Antibody Fv variants against a DUF222 domain-containing protein from Mycobacteriaceae

Target sequence: MSSILASERDLERTIVGEALDHLNAACKEIDALSVHALTRSELHEVLSRLDAGEKRLATAQQRLLGRMVATETASPPRFDPAAVLARRLRISPAEARQRIAAAEQTSD

Starting heavy chain (HC) and light chain (LC), each numbered sequentially: VH: QVQLQESGAGLVKPSETLSLTCGVAGGHFSLFVYSWIRQPPGKGLEWIGEINGSGSADYNPSLKSRVTISVDTSKSQFSLKLSSVTAADTAVYYCARHIDSDSDPFPMEYWGQGTLVTVSS VL: DIQMTQSPSILSASVGDRVTITCRASQSIGYNLAWYQQKPGKAPTLVIYDADRLHSGVPSRFSGTESGTEFTLTISSLQPDDFATYYCQQFYGFTSTFGQGTKLEIK

Backbone model:
Amino acid sequence: MSSILASERDLERTIVGEALDHLNAACKEIDALSVHALTRSELHEVLSRLDAGEKRLATAQQRLLGRMVATETASPPRFDPAAVLARRLRISPAEARQRIAAAEQTSD
Amino acid sequence: QVQLQESGAGLVKPSETLSLTCGVAGGHFSLFVYSWIRQPPGKGLEWIGEINGSGSADYNPSLKSRVTISVDTSKSQFSLKLSSVTAADTAVYYCARHIDSDSDPFPMEYWGQGTLVTVSS
Amino acid sequence: DIQMTQSPSILSASVGDRVTITCRASQSIGYNLAWYQQKPGKAPTLVIYDADRLHSGVPSRFSGTESGTEFTLTISSLQPDDFATYYCQQFYGFTSTFGQGTKLEIK
Repeated sequence: MSSILASERDLERTIVGEALDHLNAACKEIDALSVHALTRSELHEVLSRLDAGEKRLATAQQRLLGRMVATETASPPRFDPAAVLARRLRISPAEARQRIAAAEQTSD
Repeated sequence: QVQLQESGAGLVKPSETLSLTCGVAGGHFSLFVYSWIRQPPGKGLEWIGEINGSGSADYNPSLKSRVTISVDTSKSQFSLKLSSVTAADTAVYYCARHIDSDSDPFPMEYWGQGTLVTVSS
Repeated sequence: DIQMTQSPSILSASVGDRVTITCRASQSIGYNLAWYQQKPGKAPTLVIYDADRLHSGVPSRFSGTESGTEFTLTISSLQPDDFATYYCQQFYGFTSTFGQGTKLEIK
């Protein structure tokens, strides 16, 4: 790998890592929220914003799974992709298979 | 390039809590999985648990009731607390970062040098 | 919980020997196994990952195999630097366990 390509990979990793750190920080702030003073209207707005964020994150996950599917080098894979994903995300193997299948369709 | 360093008290009294911190330098901390491992003097390795950047942890079932692993991504640190210690918890404690590869399974590639913790009155 | 049984506990050998160390898993774990080398007073170092793949910088005299629940680490021609304790580790599922270790000693 040339030193230029290695430098570009390091920058990309830094940008990704910083984005994940910001997400962690935001989630910690959300976990600590006091909502006792909020009106019902304000509670609905908070719920709406959290729902929109969850949907944006789900779309980002789908894109990342598409990248992972595109980089699979073995046929058949040495490790069961659904089992690996289920472990990493702490979801059921059935849900993992569904997400992988959806990503295979969008990566085409 | 990646360097891990354990720190914390080397002597802990029985029934108290063992507390260690691992600092990670030279990497992209939040992208990886980290583990604590211990080794009693003259004995084998025992996996204690692991944690990722989101704070999700998995623990050795034999220790699960007494162990907490936590992460502070802003400091590039993760920590170990083991409560209600006895002489059986005397060991060298290692922190480790799991492999950064295109492979799916994640053995531990980078290890700290280890720190001896002695449980004694 | 998955148990890893290493054999032998102690192996005496001479420089130039071919040696084989075995780990047996209590259930099928596929390729979810690694081998580590540890010298006295030092942290372990990764030798083999994915049951049979050589970690970067490890000499080609080291190799790993998988057969059902039995895994082997082989050193084809033992060198002085290879006398150490070897551990296998499984990482199938949410938990991980080490074998109890094999001490490879000079005969």

Nothing here is measured in a lab: the structures are computed, and each effect is judged from the predicted interface.

1. LC Tyr92 only grazes target Arg87. Does LC Y92R damage the interface? Prediction: No, binding likely holds. The new arginine finds no lasting partner on the target, which suggests that this side chain contributes little. The replacement is not kept.

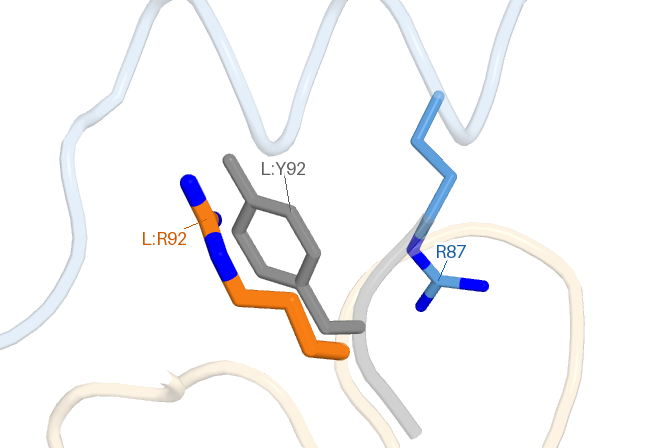
LC Y92R is shown beside target Arg87, with the old side chain in gray, the new one in orange and the target in blue. In every panel, a dashed line is a polar contact in that particular model; the description keeps to bonds found in a majority of the models.

2. HC Leu31 rests against target Arg13. Does HC L31S make the binder stickier? Prediction: No, it is expected to be far less sticky. The candidate cannot be placed on the target with confidence, so its contacts are unknown. Small, polar serine probably cannot supply leucine's nonpolar packing, and the leucine stays.

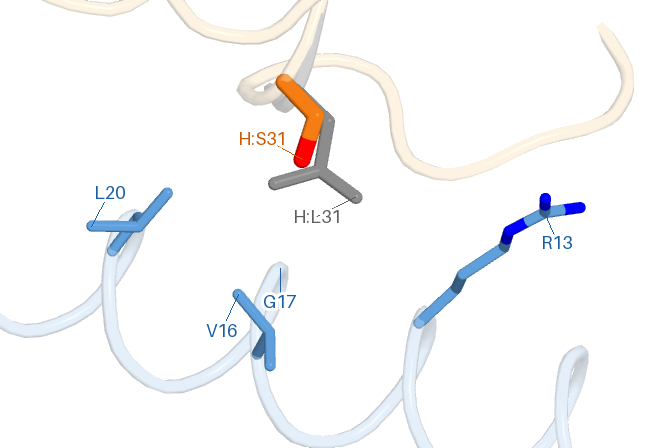
HC L31S is laid onto the earlier design's pose, near target Arg13, Val16, Gly17 and Leu20.

3. HC L31K replaces the same leucine beside target Arg13. Does it leave the target bound more firmly than the starting design does? Prediction: No, much less firmly. Again no reliable binding arrangement emerges. Lysine is long but brings a positive charge toward an arginine, so the two replacements together suggest a need for nonpolar bulk. The starting design remains the best so far.

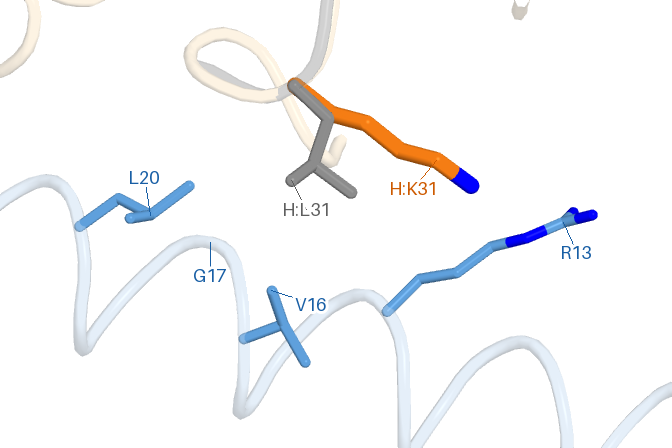
HC L31K is laid onto the earlier design's pose, near target Arg13, Val16, Gly17 and Leu20.

4. HC Gly53 forms a backbone hydrogen bond with target Asn24. Does HC G53Q harm the interface? Prediction: No, binding likely stays about the same. Glutamine merely brushes Asn24, while HC Leu31 gains contact with target Val16. That packing may offset the lost bond, or the bond may matter little. The candidate is set aside.

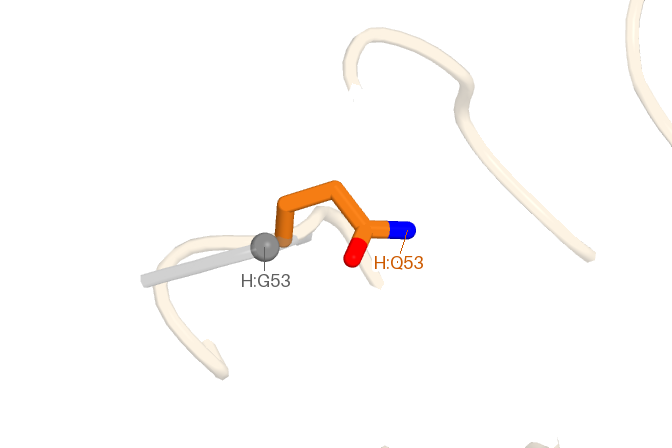
HC G53Q is shown with no target residue close enough to be drawn.

5. LC Asp52 makes a salt bridge with target Arg78. Is the binder stickier with LC D52N? Prediction: No, about equally sticky. Asparagine hydrogen bonds to the same arginine, so a neutral polar partner seems to serve as well as a charged one. The replacement is not carried forward.

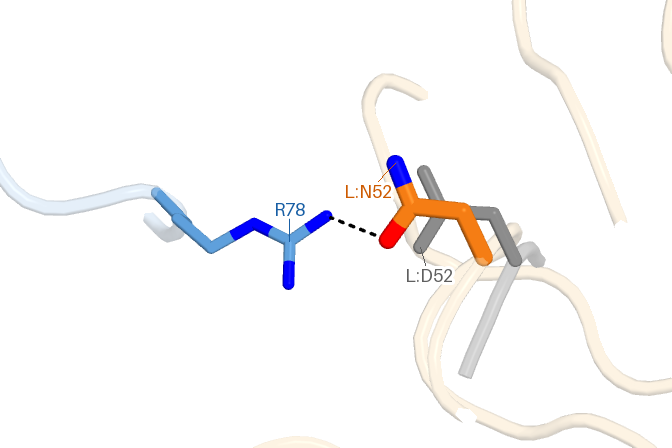
LC D52N is shown with target Arg78.

6. HC Asp58 forms a salt bridge with target Arg90. Does HC D58N hold the target more firmly than the best design so far? Prediction: Yes, more firmly. Asparagine, similar in size but uncharged, lies against Arg90 without the salt bridge. The contacts do not explain why giving up a charge pair helps. This candidate becomes the best design so far.

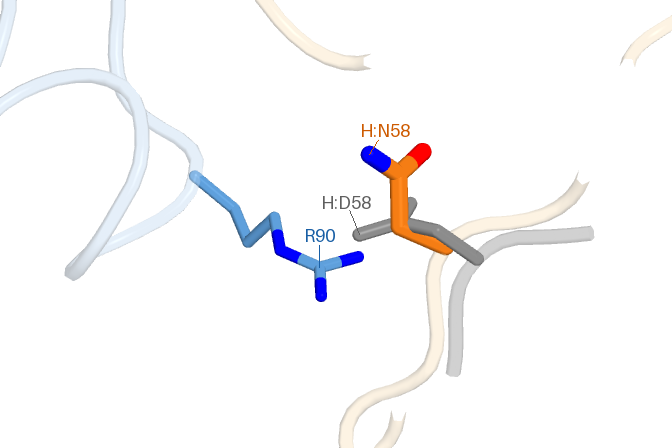
HC D58N is shown with target Arg90.

7. HC His28 sits against target Asp10, Arg13 and Thr14 and hydrogen bonds to Thr14. Would HC H28F damage the interface? Prediction: No, binding likely holds steady. Phenylalanine covers the same stretch of helix without the hydrogen bond, and HC Leu31 picks up target Val16. Packing by a ring may matter more here than the bond does. Histidine is retained.

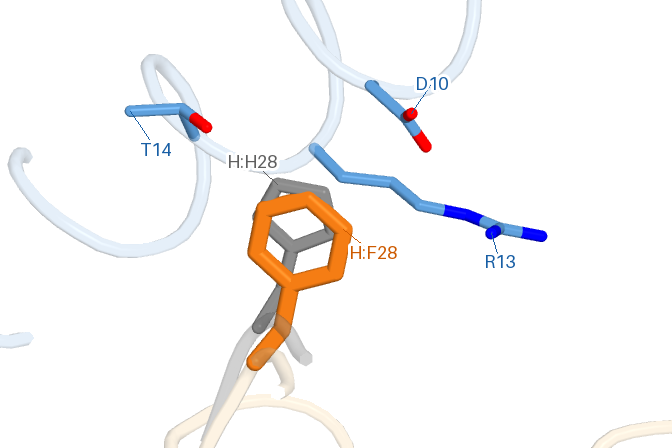
HC H28F is shown with target Asp10, Arg13 and Thr14.

8. LC Asn32 lies against Phe79 in a target loop. Does LC N32D make the binder stickier? Prediction: No, less sticky. Aspartate still touches Phe79, and HC Phe106 adds contact with target Arg87. A plausible cost is that a negative charge becomes partly shielded from water beside an aromatic ring, with no salt bridge to the target in return. The candidate is dropped.

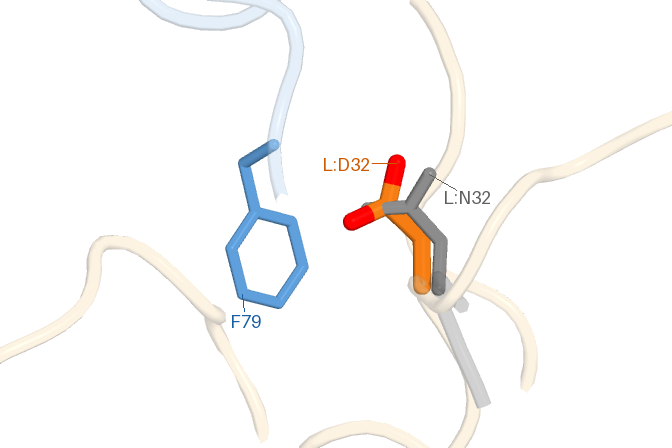
LC N32D is shown with target Phe79.

9. LC Gly93 makes a backbone hydrogen bond to target Arg87. Does LC G93D leave the target more firmly bound than in the best design so far? Prediction: No, less firmly. The bond survives and LC Ser96 adds one to Arg87, but LC Thr95 loses its backbone bond to that arginine and LC Phe94 comes away from target Ala86. Adding a side chain probably reshapes this CDR-L3 loop, so glycine stays.

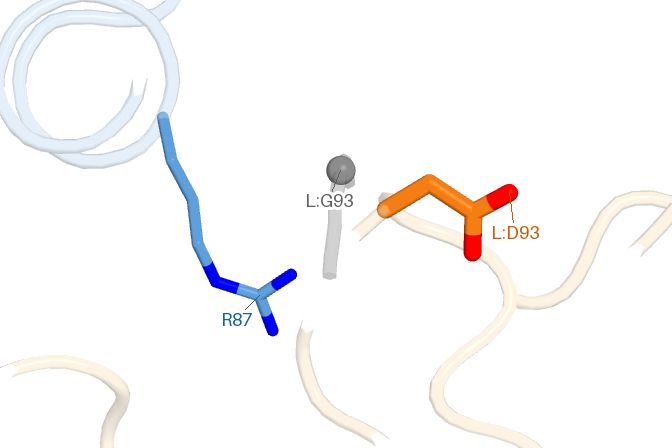
LC G93D is shown with target Arg87.

10. With HC D58N in place, LC Asp52 still forms its salt bridge with target Arg78. Does LC D52N damage the interface in this setting? Prediction: No, binding is likely much the same. A hydrogen bond again takes over from the salt bridge, so the charge appears dispensable. HC Phe106 gains contact with target Arg87, while HC Asn58 parts from target Arg90. The best design so far is unchanged.

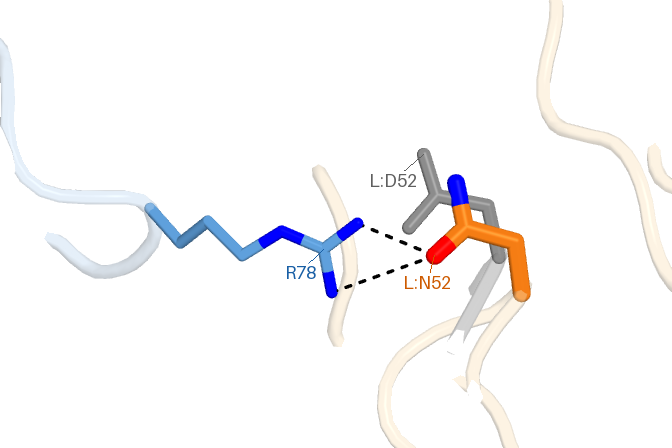
LC D52N is shown beside target Arg78.

11. HC Glu50 makes a salt bridge with target Arg87. Does HC E50Q give a stickier binder? Prediction: No, a less sticky one. Glutamine has no stable contact with the target, and LC Phe91 and LC Thr95 lose their backbone bonds to Arg87. Other shifts do not compensate: HC Phe106 meets target Arg87, LC Phe94 meets target Arg90, and HC Asp104 no longer sits near the like-charged target Glu72. The glutamate, which is kept, probably holds Arg87 where the LC can reach it.

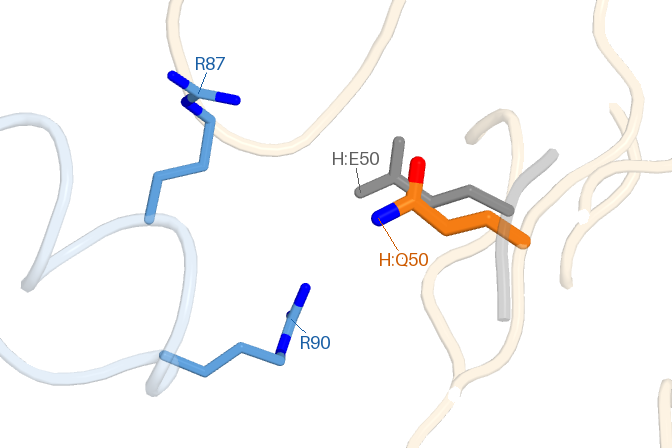
HC E50Q is shown with target Arg87 and Arg90.

12. HC Pro105, in CDR-H3, leans on target Phe79. Does HC P105S bind the target more firmly than the best design so far? Prediction: Yes, more firmly. Serine makes a backbone hydrogen bond to target Arg88. HC Asp104 and LC Phe91 now touch target Phe79, and HC Phe106 touches target Arg87. Removing proline's rigid ring may let the loop settle more closely against the target. The replacement is carried forward alongside HC D58N.

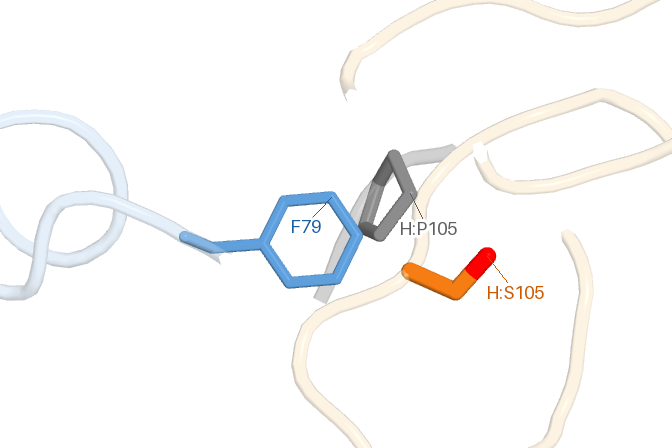
HC P105S is shown with target Phe79.

13. HC Gly53 still has its backbone hydrogen bond to target Asn24. Does HC G53V damage the interface? Prediction: Yes, binding likely suffers. Valine only skims target Asp21 and Asn24. Although HC Leu31 gains target Val16, hydrogen bonds disappear between HC His28 and target Thr14, HC Thr73 and target Asp21, and LC Asp50 and target Arg78. Since glutamine is tolerated here in the starting design, the trouble may be valine's branching next to the backbone more than its size. Glycine is retained.

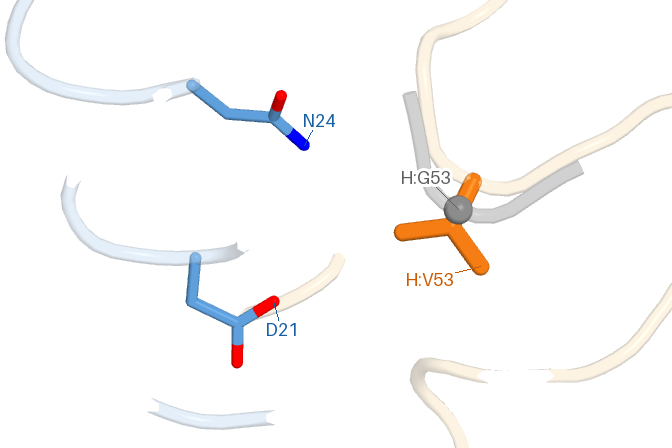
HC G53V is shown with target Asp21 and Asn24.

14. HC Val33, in CDR-H1, has no consistent contact with the target. Does HC V33E make the binder stickier? Prediction: Yes, stickier. Glutamate forms salt bridges with target Arg88 and Arg90. HC Ser105 gains packing with target Phe79 and HC Phe106 with target Val84, though HC His28 loses its bond to target Thr14. The longer, acidic side chain probably helps by reaching positive charges that valine cannot use. This candidate becomes the best design so far.

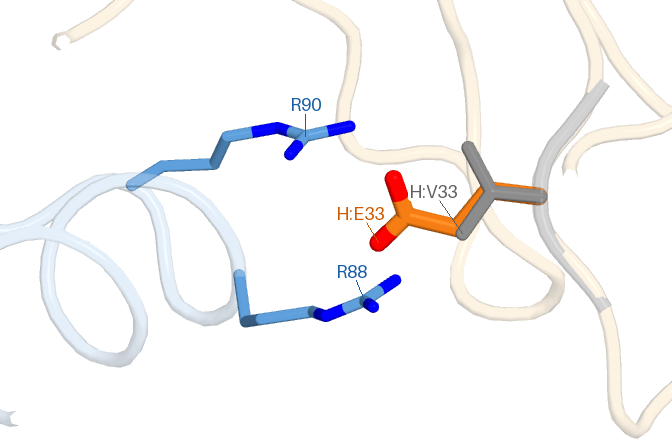
HC V33E is shown with target Arg88 and Arg90.

15. HC Ser103 makes only glancing contact with target Phe79. Does HC S103D leave the target bound more firmly than the best design so far does? Prediction: No, about as firmly. Aspartate makes no lasting contact, and HC Ser105 loses its packing with Phe79. An added charge seems to offer little without a partner, and the replacement is not kept.

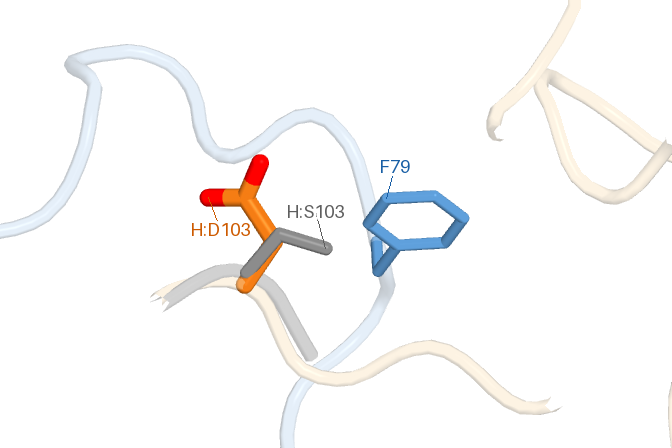
HC S103D is shown with target Phe79.

The best design overall carries HC V33E+D58N+P105S with an unchanged LC. It is predicted to bind far better than the starting design, and its interface is modelled with moderate confidence.

Final sequence: VH: QVQLQESGAGLVKPSETLSLTCGVAGGHFSLFEYSWIRQPPGKGLEWIGEINGSGSANYNPSLKSRVTISVDTSKSQFSLKLSSVTAADTAVYYCARHIDSDSDSFPMEYWGQGTLVTVSS VL: DIQMTQSPSILSASVGDRVTITCRASQSIGYNLAWYQQKPGKAPTLVIYDADRLHSGVPSRFSGTESGTEFTLTISSLQPDDFATYYCQQFYGFTSTFGQGTKLEIK

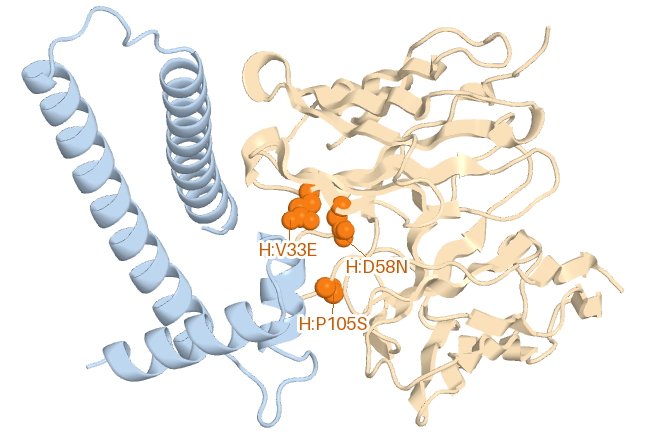
The whole final complex is shown with the target in pale blue, the binder in pale orange and the side chains that differ from the start as orange spheres.

Against this target, the predictions favor well-placed acidic side chains facing its Arg87, Arg88 and Arg90. In the final model, HC Glu33 pairs with target Arg88 and Arg90, and HC Glu50 with target Arg87 and Arg90. Placement seems to count for more than total charge, since neutral asparagine is preferred to aspartate at HC position 58. Target Arg87 is also held by backbone bonds from LC Phe91, Gly93 and Thr95.

At the target's Arg13 and Val16, the predictions favor a nonpolar side chain such as HC Leu31, whose replacement causes the largest computed losses. Around the target's Phe79, Val84 and Arg88, they favor uncharged LC Asn32 and serine over proline at HC position 105, with modelled aromatic packing from LC Tyr31, LC Phe91 and HC Phe106. HC positions 28 and 103 and LC positions 52 and 92 tolerate the replacements tried, without gain.

The predictions argue against serine or lysine at HC position 31, neutralizing HC Glu50, valine at HC position 53, and aspartate at LC position 32 or 93.